# Mutating an antibody Fv against ribosomal protein bL12

The starting antibody covers a patch of large ribosomal subunit protein bL12, from Dehalococcoides mccartyi, where the end of one helix and its following loop lie beside a second helix. Leucine and alanine side chains form a nonpolar centre, bordered by charged residues and exposed backbone.

Target sequence: MTIDEMMSAIKGMTVIELSELVKALEKEFGVSAAVAVAAPAAGGAAVAAAAEEEKTEFNVILKDVGANKINVIKAVRELTSLGLKEAKDMVEAAPKAVKENVSKEEADAAKKALEAAGATIEIK

Starting Fv: VH: QVQLVQSGAEVKKPGASVKVSCKAFGYIFTSYDIHWVRQAPGQGLEWVGWINPNNGDTRYAQKFQGRVTMTRDTSISTAYMELSRLRSDDTAVYYCARRESRTRPAFDSWGQGTMVTVSS VL: DIQMTQSPSSVSASVGDRVTIACQASQYLSKVLNWYQQRPGKAPQLLIYKASTLQSGVPSRFSGSGSGTDFTLTINSLQPEDFATYYCQQDLFIPSTFGGGTKLEIK

Predicted structure:
Amino acid sequence: MTIDEMMSAIKGMTVIELSELVKALEKEFGVSAAVAVAAPAAGGAAVAAAAEEEKTEFNVILKDVGANKINVIKAVRELTSLGLKEAKDMVEAAPKAVKENVSKEEADAAKKALEAAGATIEIK
Amino acid sequence: QVQLVQSGAEVKKPGASVKVSCKAFGYIFTSYDIHWVRQAPGQGLEWVGWINPNNGDTRYAQKFQGRVTMTRDTSISTAYMELSRLRSDDTAVYYCARRESRTRPAFDSWGQGTMVTVSS
Amino acid sequence: DIQMTQSPSSVSASVGDRVTIACQASQYLSKVLNWYQQRPGKAPQLLIYKASTLQSGVPSRFSGSGSGTDFTLTINSLQPEDFATYYCQQDLFIPSTFGGGTKLEIK
Repeated sequence: MTIDEMMSAIKGMTVIELSELVKALEKEFGVSAAVAVAAPAAGGAAVAAAAEEEKTEFNVILKDVGANKINVIKAVRELTSLGLKEAKDMVEAAPKAVKENVSKEEADAAKKALEAAGATIEIK
Repeated sequence: QVQLVQSGAEVKKPGASVKVSCKAFGYIFTSYDIHWVRQAPGQGLEWVGWINPNNGDTRYAQKFQGRVTMTRDTSISTAYMELSRLRSDDTAVYYCARRESRTRPAFDSWGQGTMVTVSS
Repeated sequence: DIQMTQSPSSVSASVGDRVTIACQASQYLSKVLNWYQQRPGKAPQLLIYKASTLQSGVPSRFSGSGSGTDFTLTINSLQPEDFATYYCQQDLFIPSTFGGGTKLEIK
């Protein structure tokens, strides 16, 4: 099946059918709906609008380190794969994303941990 | 279908090293982290460490720091865990597991396990 | 390190019973909590992720609930194939940690 044939089939789908296809693709390939759909979708206005309304990926932004820089670096190391130097550099480069494209639940938990360390956090 | 196939059982003497392999099938190897978890006979699960197969970055549990090395060969979709200076309490089944990180943050596929027996 | 405390450590129950297993985290996890089933001699298998979402292929008699630090796995109509050990896990913070396990024995 060619890419053109797949695009024709997708354009013929109802919104419900497309939503089910997106869910199946996410499960099969482990990618977000925004990545999978945005890549093929010049005409993805309905899917983009749905993704926008049902945002499923969040960024955890370190806005301000606060008074306890060392504690924030420690929390960043617990939440990421970063080594000590890389975590220190990230914290010193605030405002900076600590986690990107994570679930709401992961973002909420990361925010709580970083705020407990003294940081100011924004979830976008 | 996602599958992780591990190397066979090993019997080692104290002080030796062991290297366990974990070959991945059915997915893009470099897109998912590989975690290593061990289980001593009759005991629970213990996290050993993790490798990002794309860039080779690793993190190890502190008790294994300095004795464990995790590597990979992306040309054959294979991850490795090497544990040195083996002791009798390193006797365990060692599992590799794939971590889905975006929509399903869990170990969604596990290897069959590799029994490592350390005895004199 | 985040401690994950499971209770009970073992339970005996009959086919058809409702069984509940508790897991408590030493730190707030939101809903980022996984459950695994390990049958004797086999690798663990993912049952539930994000506290309450069933992995594909998992029977609907399994359910998960909870948020924050307190989580529950429930089996509503115990079947003979559910004889296994169950583990909770957090994998949000490094190092990843598991509960001590709950061994389910079928009478």

Numbering runs sequentially along each chain, not by an antibody scheme. Antibody residues are marked heavy-chain or light-chain, and their contact partners belong to the target. All structures and outcomes here are computed predictions, and none has been checked by experiment.

At the start, light-chain L92 and F93 in CDR-L3 cover target L79, A109 and A113, while light-chain I94 makes a backbone hydrogen bond with E78. CDR-L1 lies along the helix bearing E105 and K112. In CDR-H2, heavy-chain W50 rests on S81, and heavy-chain R59 hydrogen-bonds to the backbone of R77 and T80.

## 1. Light-chain S56→W + F93→H

With light-chain S56→W + F93→H, predicted affinity falls sharply. The serine, in CDR-L2, has no lasting contact, whereas the phenylalanine sits against target L79 and A113. The mutant cannot be placed reliably. A polar histidine may suit that nonpolar patch poorly, though the tryptophan could also contribute.

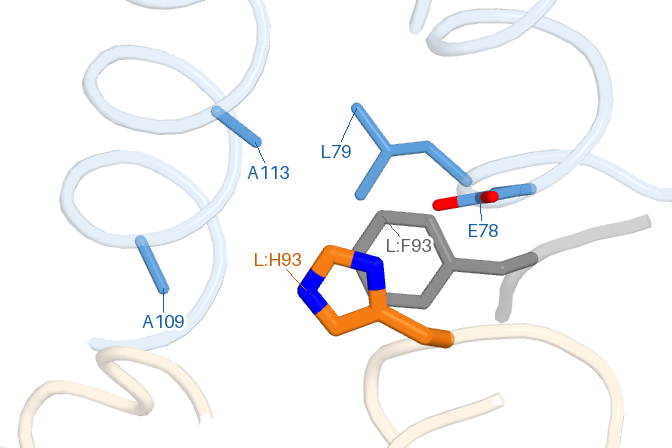
Light-chain F93→H near target E78, L79, A109 and A113, with the old side chain gray, the new one orange and target residues blue. The close-ups each come from a single predicted structure, whose polar contacts are dashed; a bond that most other predictions lack is treated as absent in the text.

## 2. Heavy-chain S31→N + R102→N + light-chain I94→Y

Heavy-chain S31→N + R102→N + light-chain I94→Y leaves predicted binding essentially unchanged. The tyrosine keeps the backbone bond to E78 and spreads over target residues 78 to 81. Heavy-chain N102 meets V102, where the arginine only grazed E106, and heavy-chain N31 stays free. The added contacts bring no net gain, so the starting design stays.

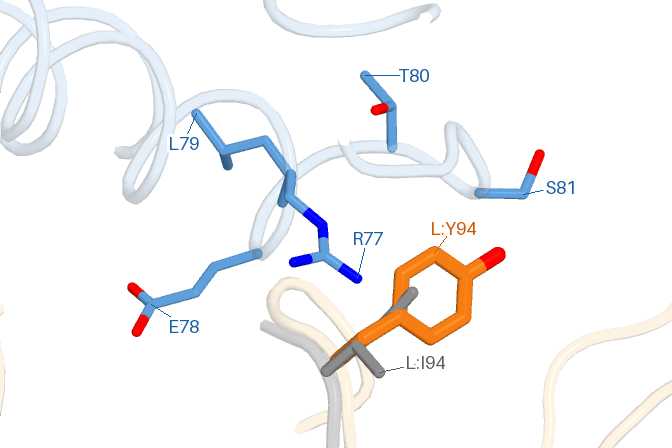
Light-chain I94→Y beside target R77 through S81.

## 3. Heavy-chain S31→N

Alone, heavy-chain S31→N makes little difference to predicted affinity. The pose shifts, and this previously unengaged CDR-H1 position hydrogen-bonds to the backbone of E20 and A24 and touches K23. The same asparagine lacks these contacts in candidate 2, suggesting that they depend on the pose. The mutation is not kept.

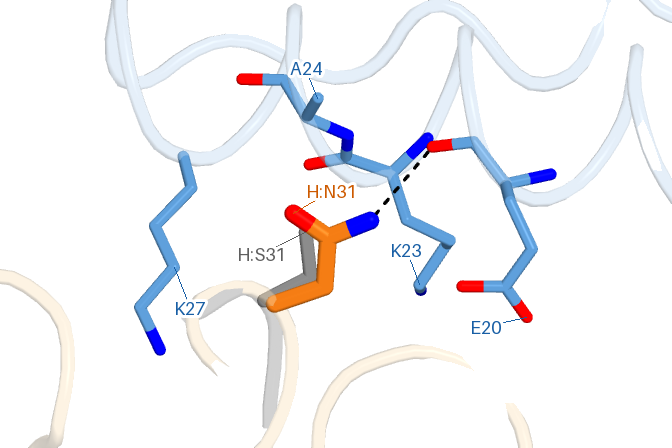
Heavy-chain S31→N with target E20, K23, A24 and K27, the old binder overlaid on the new pose.

## 4. Heavy-chain T103→H

Predicted binding holds about level with heavy-chain T103→H. The threonine in CDR-H3 has no stable partner, while the histidine hydrogen-bonds to E57 in a shifted pose. Heavy-chain R99 also gains a salt bridge with E106. These contacts do not explain the lack of benefit, and the starting design remains the best so far.

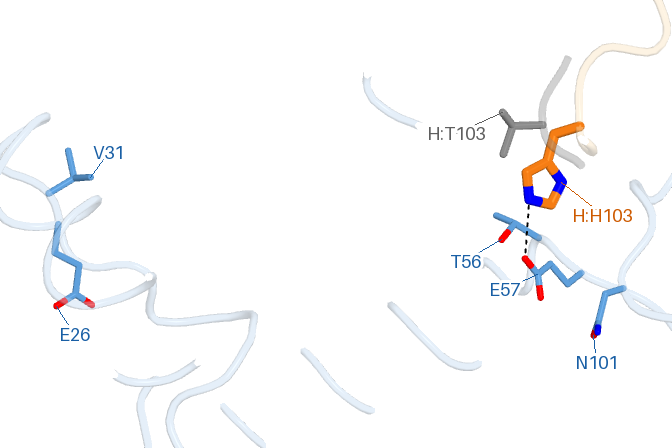
Heavy-chain T103→H with target E26, V31, T56, E57 and N101.

## 5. Heavy-chain T103→H + light-chain I94→Y

The candidate carrying heavy-chain T103→H + light-chain I94→Y is predicted to bind more tightly and becomes the best design so far. The histidine now leans on T56. The tyrosine retains the backbone bond to E78 and adds side-chain contact with E78, L79, T80 and S81, so its broad ring plausibly covers the helix end better than isoleucine does. Context seems to matter, since the histidine alone is neutral and the tyrosine gives no net gain in candidate 2. Both mutations are carried forward.

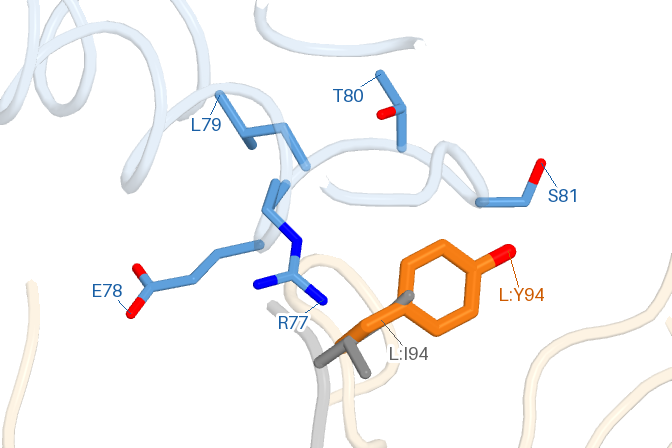
Light-chain I94→Y with target R77, E78, L79, T80 and S81.

## 6. Light-chain L92→I + Y94→G

Predicted binding is much weaker with light-chain L92→I + Y94→G. Beforehand, the leucine touches L79, E106 and A109, and the tyrosine covers the helix end; afterwards, no dependable pose emerges. Glycine removes the ring and may loosen CDR-L3, while isoleucine moves a branch next to the backbone. Either could be responsible.

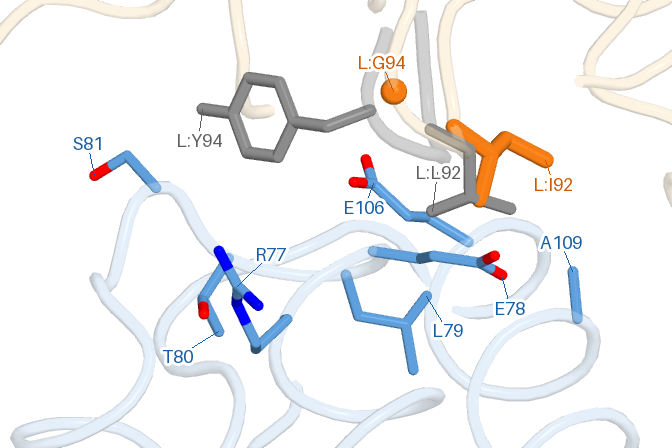
Light-chain L92→I + Y94→G with target R77 through S81, E106 and A109.

## 7. Light-chain L92→Y

Light-chain L92→Y greatly reduces predicted binding. The leucine's fit among L79, E106 and A109 gives way to an uncertain placement of the antibody. This single mutation isolates the position, and a likely reading is that the space between the helices cannot accommodate a large aromatic ring.

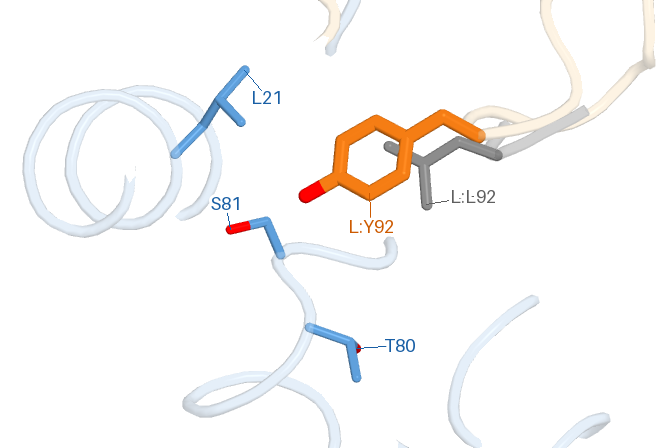
Light-chain L92→Y with target L21, T80 and S81, the old binder overlaid on the new pose.

## 8. Heavy-chain R102→G + light-chain Y94→N

Predicted affinity falls with heavy-chain R102→G + light-chain Y94→N. In the best design so far, the arginine forms a salt bridge with E57, touches N101 and shares a backbone hydrogen bond with S103. Glycine only skims that region. The asparagine hydrogen-bonds to the backbone of E78 and T80 but gives up the ring's packing against L79, T80 and S81. The new polar contacts apparently cannot offset the loss of charge, coverage or both.

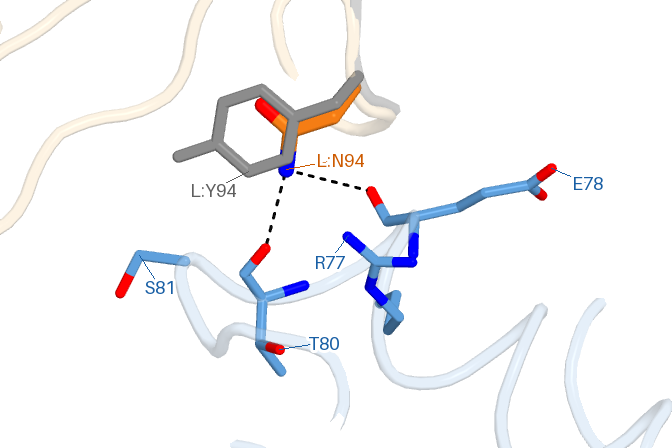
Light-chain Y94→N with target R77, E78, T80 and S81, the old binder overlaid on the new pose.

## 9. Heavy-chain R102→H + H103→T + light-chain Y94→I

With heavy-chain R102→H + H103→T + light-chain Y94→I, the antibody is predicted to bind more weakly. Heavy-chain H102 still touches E57 but forms no salt bridge, and heavy-chain T103 meets I16 and E20 instead of T56. The isoleucine keeps the E78 backbone bond, yet packs only against T80. Because both mutations from candidate 5 are undone, the decline cannot be assigned to the lost arginine alone.

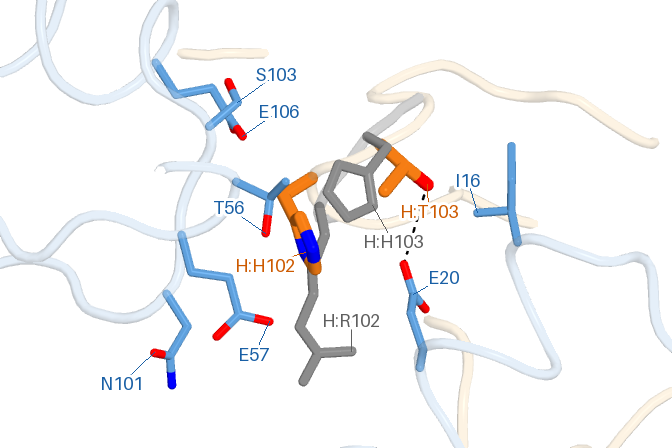
Heavy-chain R102→H + H103→T with target I16, E20, T56, E57 and S103, the old binder overlaid on the new pose.

## 10. Heavy-chain R59→Q + R102→H

Heavy-chain R59→Q + R102→H lowers predicted affinity. The glutamine hydrogen-bonds to S81 in place of the R77 and T80 backbone, and the histidine bonds to the N101 backbone with no salt bridge to E57. The pose shifts, and heavy-chain W50 leaves S81. Removing the positive charge near target R77 might be expected to help, but any such benefit appears outweighed.

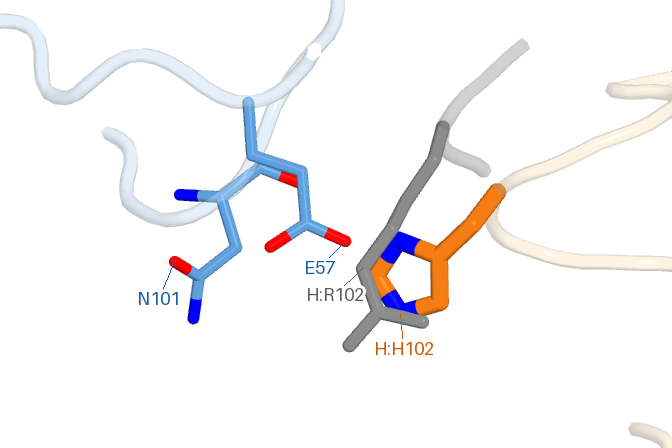
Heavy-chain R102→H beside target E57 and N101.

## 11. Light-chain S30→Q + F93→K

Light-chain S30→Q + F93→K makes predicted binding far weaker. The serine lies against E105 and the phenylalanine against E78, L79 and A113, but their replacements cannot be located with confidence. Burying a charged lysine on the nonpolar patch would probably be costly, although the glutamine's effect is not separated.

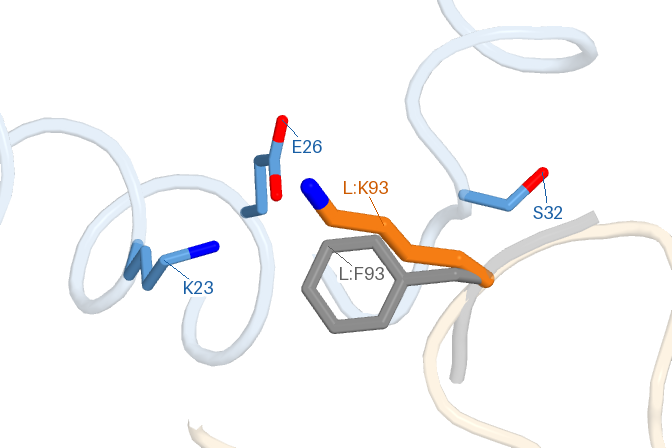
Light-chain F93→K with target K23, E26 and S32, the old binder overlaid on the new pose.

## 12. Heavy-chain R102→Q

Predicted affinity is about the same after heavy-chain R102→Q, which is not kept. Glutamine replaces the E57 salt bridge with a hydrogen bond and reaches K23, which also pairs with heavy-chain E100. A positive charge therefore seems dispensable here, at least when a long polar side chain and its neighbours can compensate.

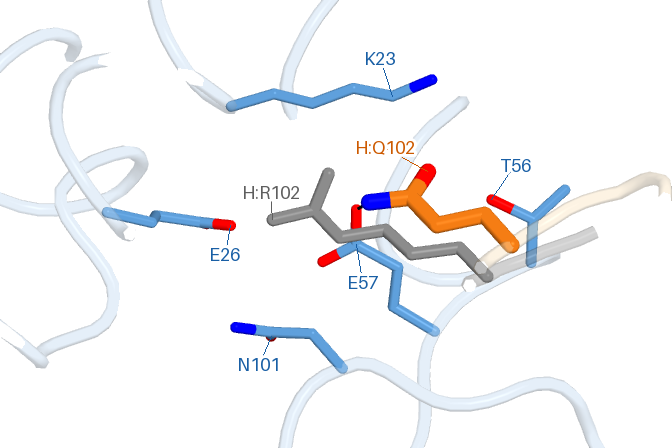
Heavy-chain R102→Q with target K23, E26, T56, E57 and N101, the old binder overlaid on the new pose.

## 13. Light-chain L92→V

With light-chain L92→V, predicted affinity rises slightly, making this the best design so far. Valine keeps the contact with A109 but lets go of L79 and E106, and light-chain Y94 loses its packing against E78. These losses do not explain the gain. Taken with candidate 7, the result suggests a tight site that favors a compact side chain.

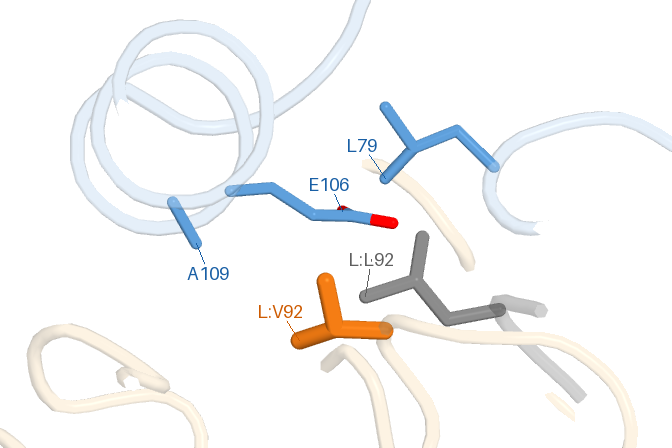
Light-chain L92→V among target L79, E106 and A109.

## 14. Heavy-chain R59→Q + light-chain K50→H + F93→K

Predicted binding drops steeply with heavy-chain R59→Q + light-chain K50→H + F93→K. The mutations remove the arginine that bonds to the R77 and T80 backbone, a lysine that brushes E105, and the ring over L79 and A113. No trustworthy pose results. Every candidate replacing light-chain F93 fares very poorly, which implicates the ring, although it is never changed alone.

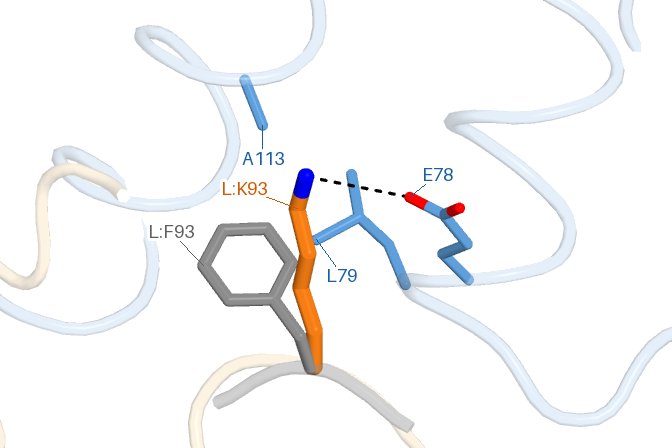
Light-chain F93→K with target E78, L79 and A113, the old binder overlaid on the new pose.

## 15. Heavy-chain R104→W

Heavy-chain R104→W has no clear effect on predicted binding and is not carried forward. The arginine has no persistent contact, whereas tryptophan lies across K23, A24, E26 and K27. As the pose shifts, heavy-chain W50 loses S81 and light-chain Y94 loses L79. Contact gained at the edge may simply be traded for contact at the centre.

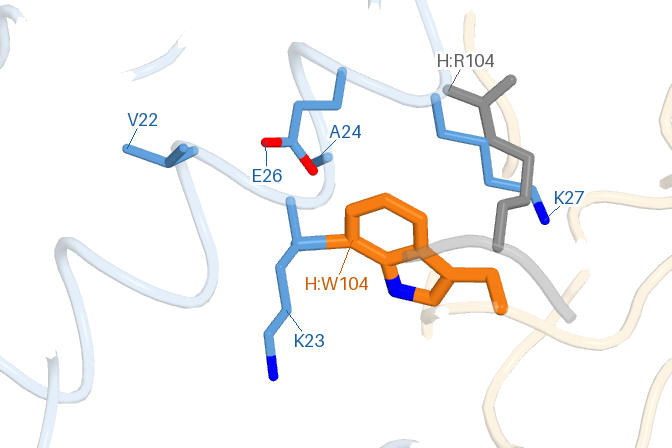
Heavy-chain R104→W with target V22, K23, A24, E26 and K27, the old binder overlaid on the new pose.

## 16. Heavy-chain I28→T + S31→N + light-chain V32→A

Heavy-chain I28→T + S31→N + light-chain V32→A improves predicted binding, and all three mutations join the best design so far. Heavy-chain position 28 remains unengaged, and heavy-chain position 31 still only grazes K27. The alanine keeps valine's contact with E105 but releases E106. Meanwhile, light-chain K50 settles against E105, light-chain V92 reaches E106, and heavy-chain S101 bonds to the N101 backbone. The smaller side chain may let its neighbours approach, but no candidate isolates it.

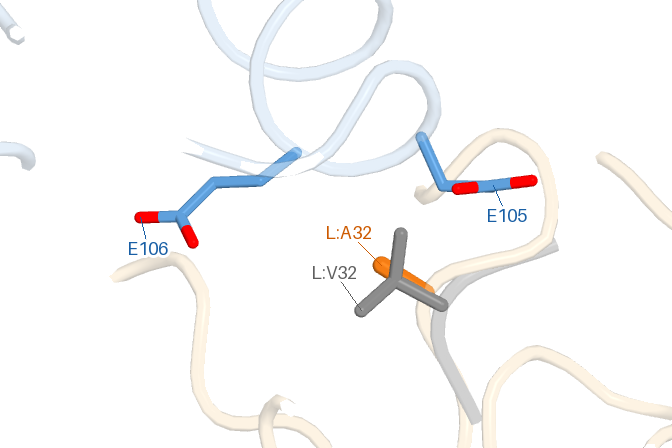
Light-chain V32→A beside target E105 and E106.

## 17. Light-chain Y94→L

Light-chain Y94→L leaves predicted affinity roughly where it is, so the tyrosine stays. Leucine preserves the E78 backbone bond and the contact with T80 and S81, while losing the packing against E78 and L79. Heavy-chain Y60 gains a backbone hydrogen bond to S81. An aromatic ring thus appears optional; reaching S81, which neither isoleucine nor asparagine does here, may matter more.

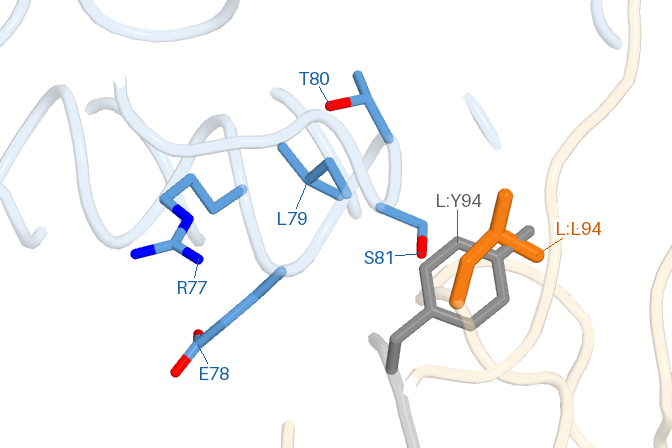
Light-chain Y94→L alongside target R77 through S81.

## The resulting design

The best design overall is candidate 16: VH: QVQLVQSGAEVKKPGASVKVSCKAFGYTFTNYDIHWVRQAPGQGLEWVGWINPNNGDTRYAQKFQGRVTMTRDTSISTAYMELSRLRSDDTAVYYCARRESRHRPAFDSWGQGTMVTVSS VL: DIQMTQSPSSVSASVGDRVTIACQASQYLSKALNWYQQRPGKAPQLLIYKASTLQSGVPSRFSGSGSGTDFTLTINSLQPEDFATYYCQQDVFYPSTFGGGTKLEIK

It carries heavy-chain I28→T + S31→N + T103→H and light-chain V32→A + L92→V + I94→Y. Its predicted binding is far stronger than that of the starting design, and its interface is modelled with moderate confidence.

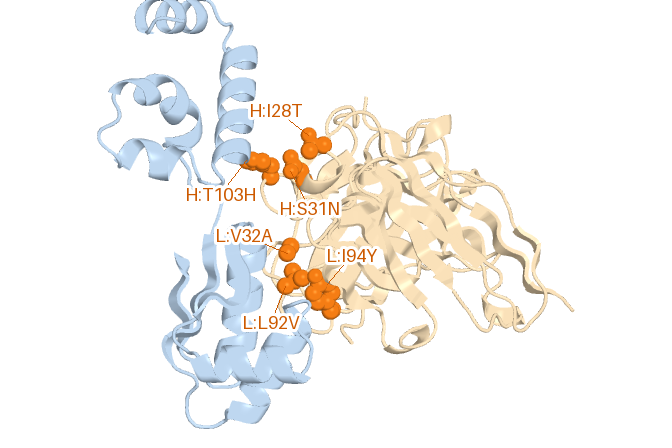
The whole final complex, with the target pale blue, the binder pale orange and side chains that differ from the start as orange spheres.

## What this target wants from a binder

The predictions favor an interface built around CDR-L3. Light-chain position 92 suits a compact aliphatic residue against A109, and light-chain position 93 appears to need a nonpolar side chain such as phenylalanine over L79 and A113. At light-chain position 94, tyrosine or leucine covers T80 and S81 while the backbone bonds to E78. A small light-chain residue 32 beside E105 is also favored, though only tested in combination.

Around this core, the favored designs keep heavy-chain W50 on S81 and heavy-chain R59 on the backbone of R77 and T80. Heavy-chain position 102 accepts a long polar residue, arginine or glutamine, directed at E57.

The predictions argue against a bulky ring at light-chain position 92. With less certainty, because other mutations accompany them, they also disfavor polar or charged residues at light-chain position 93 and glycine or asparagine at light-chain position 94. Extra heavy-chain contacts with the target helix around K23 and K27 bring no predicted gain by themselves.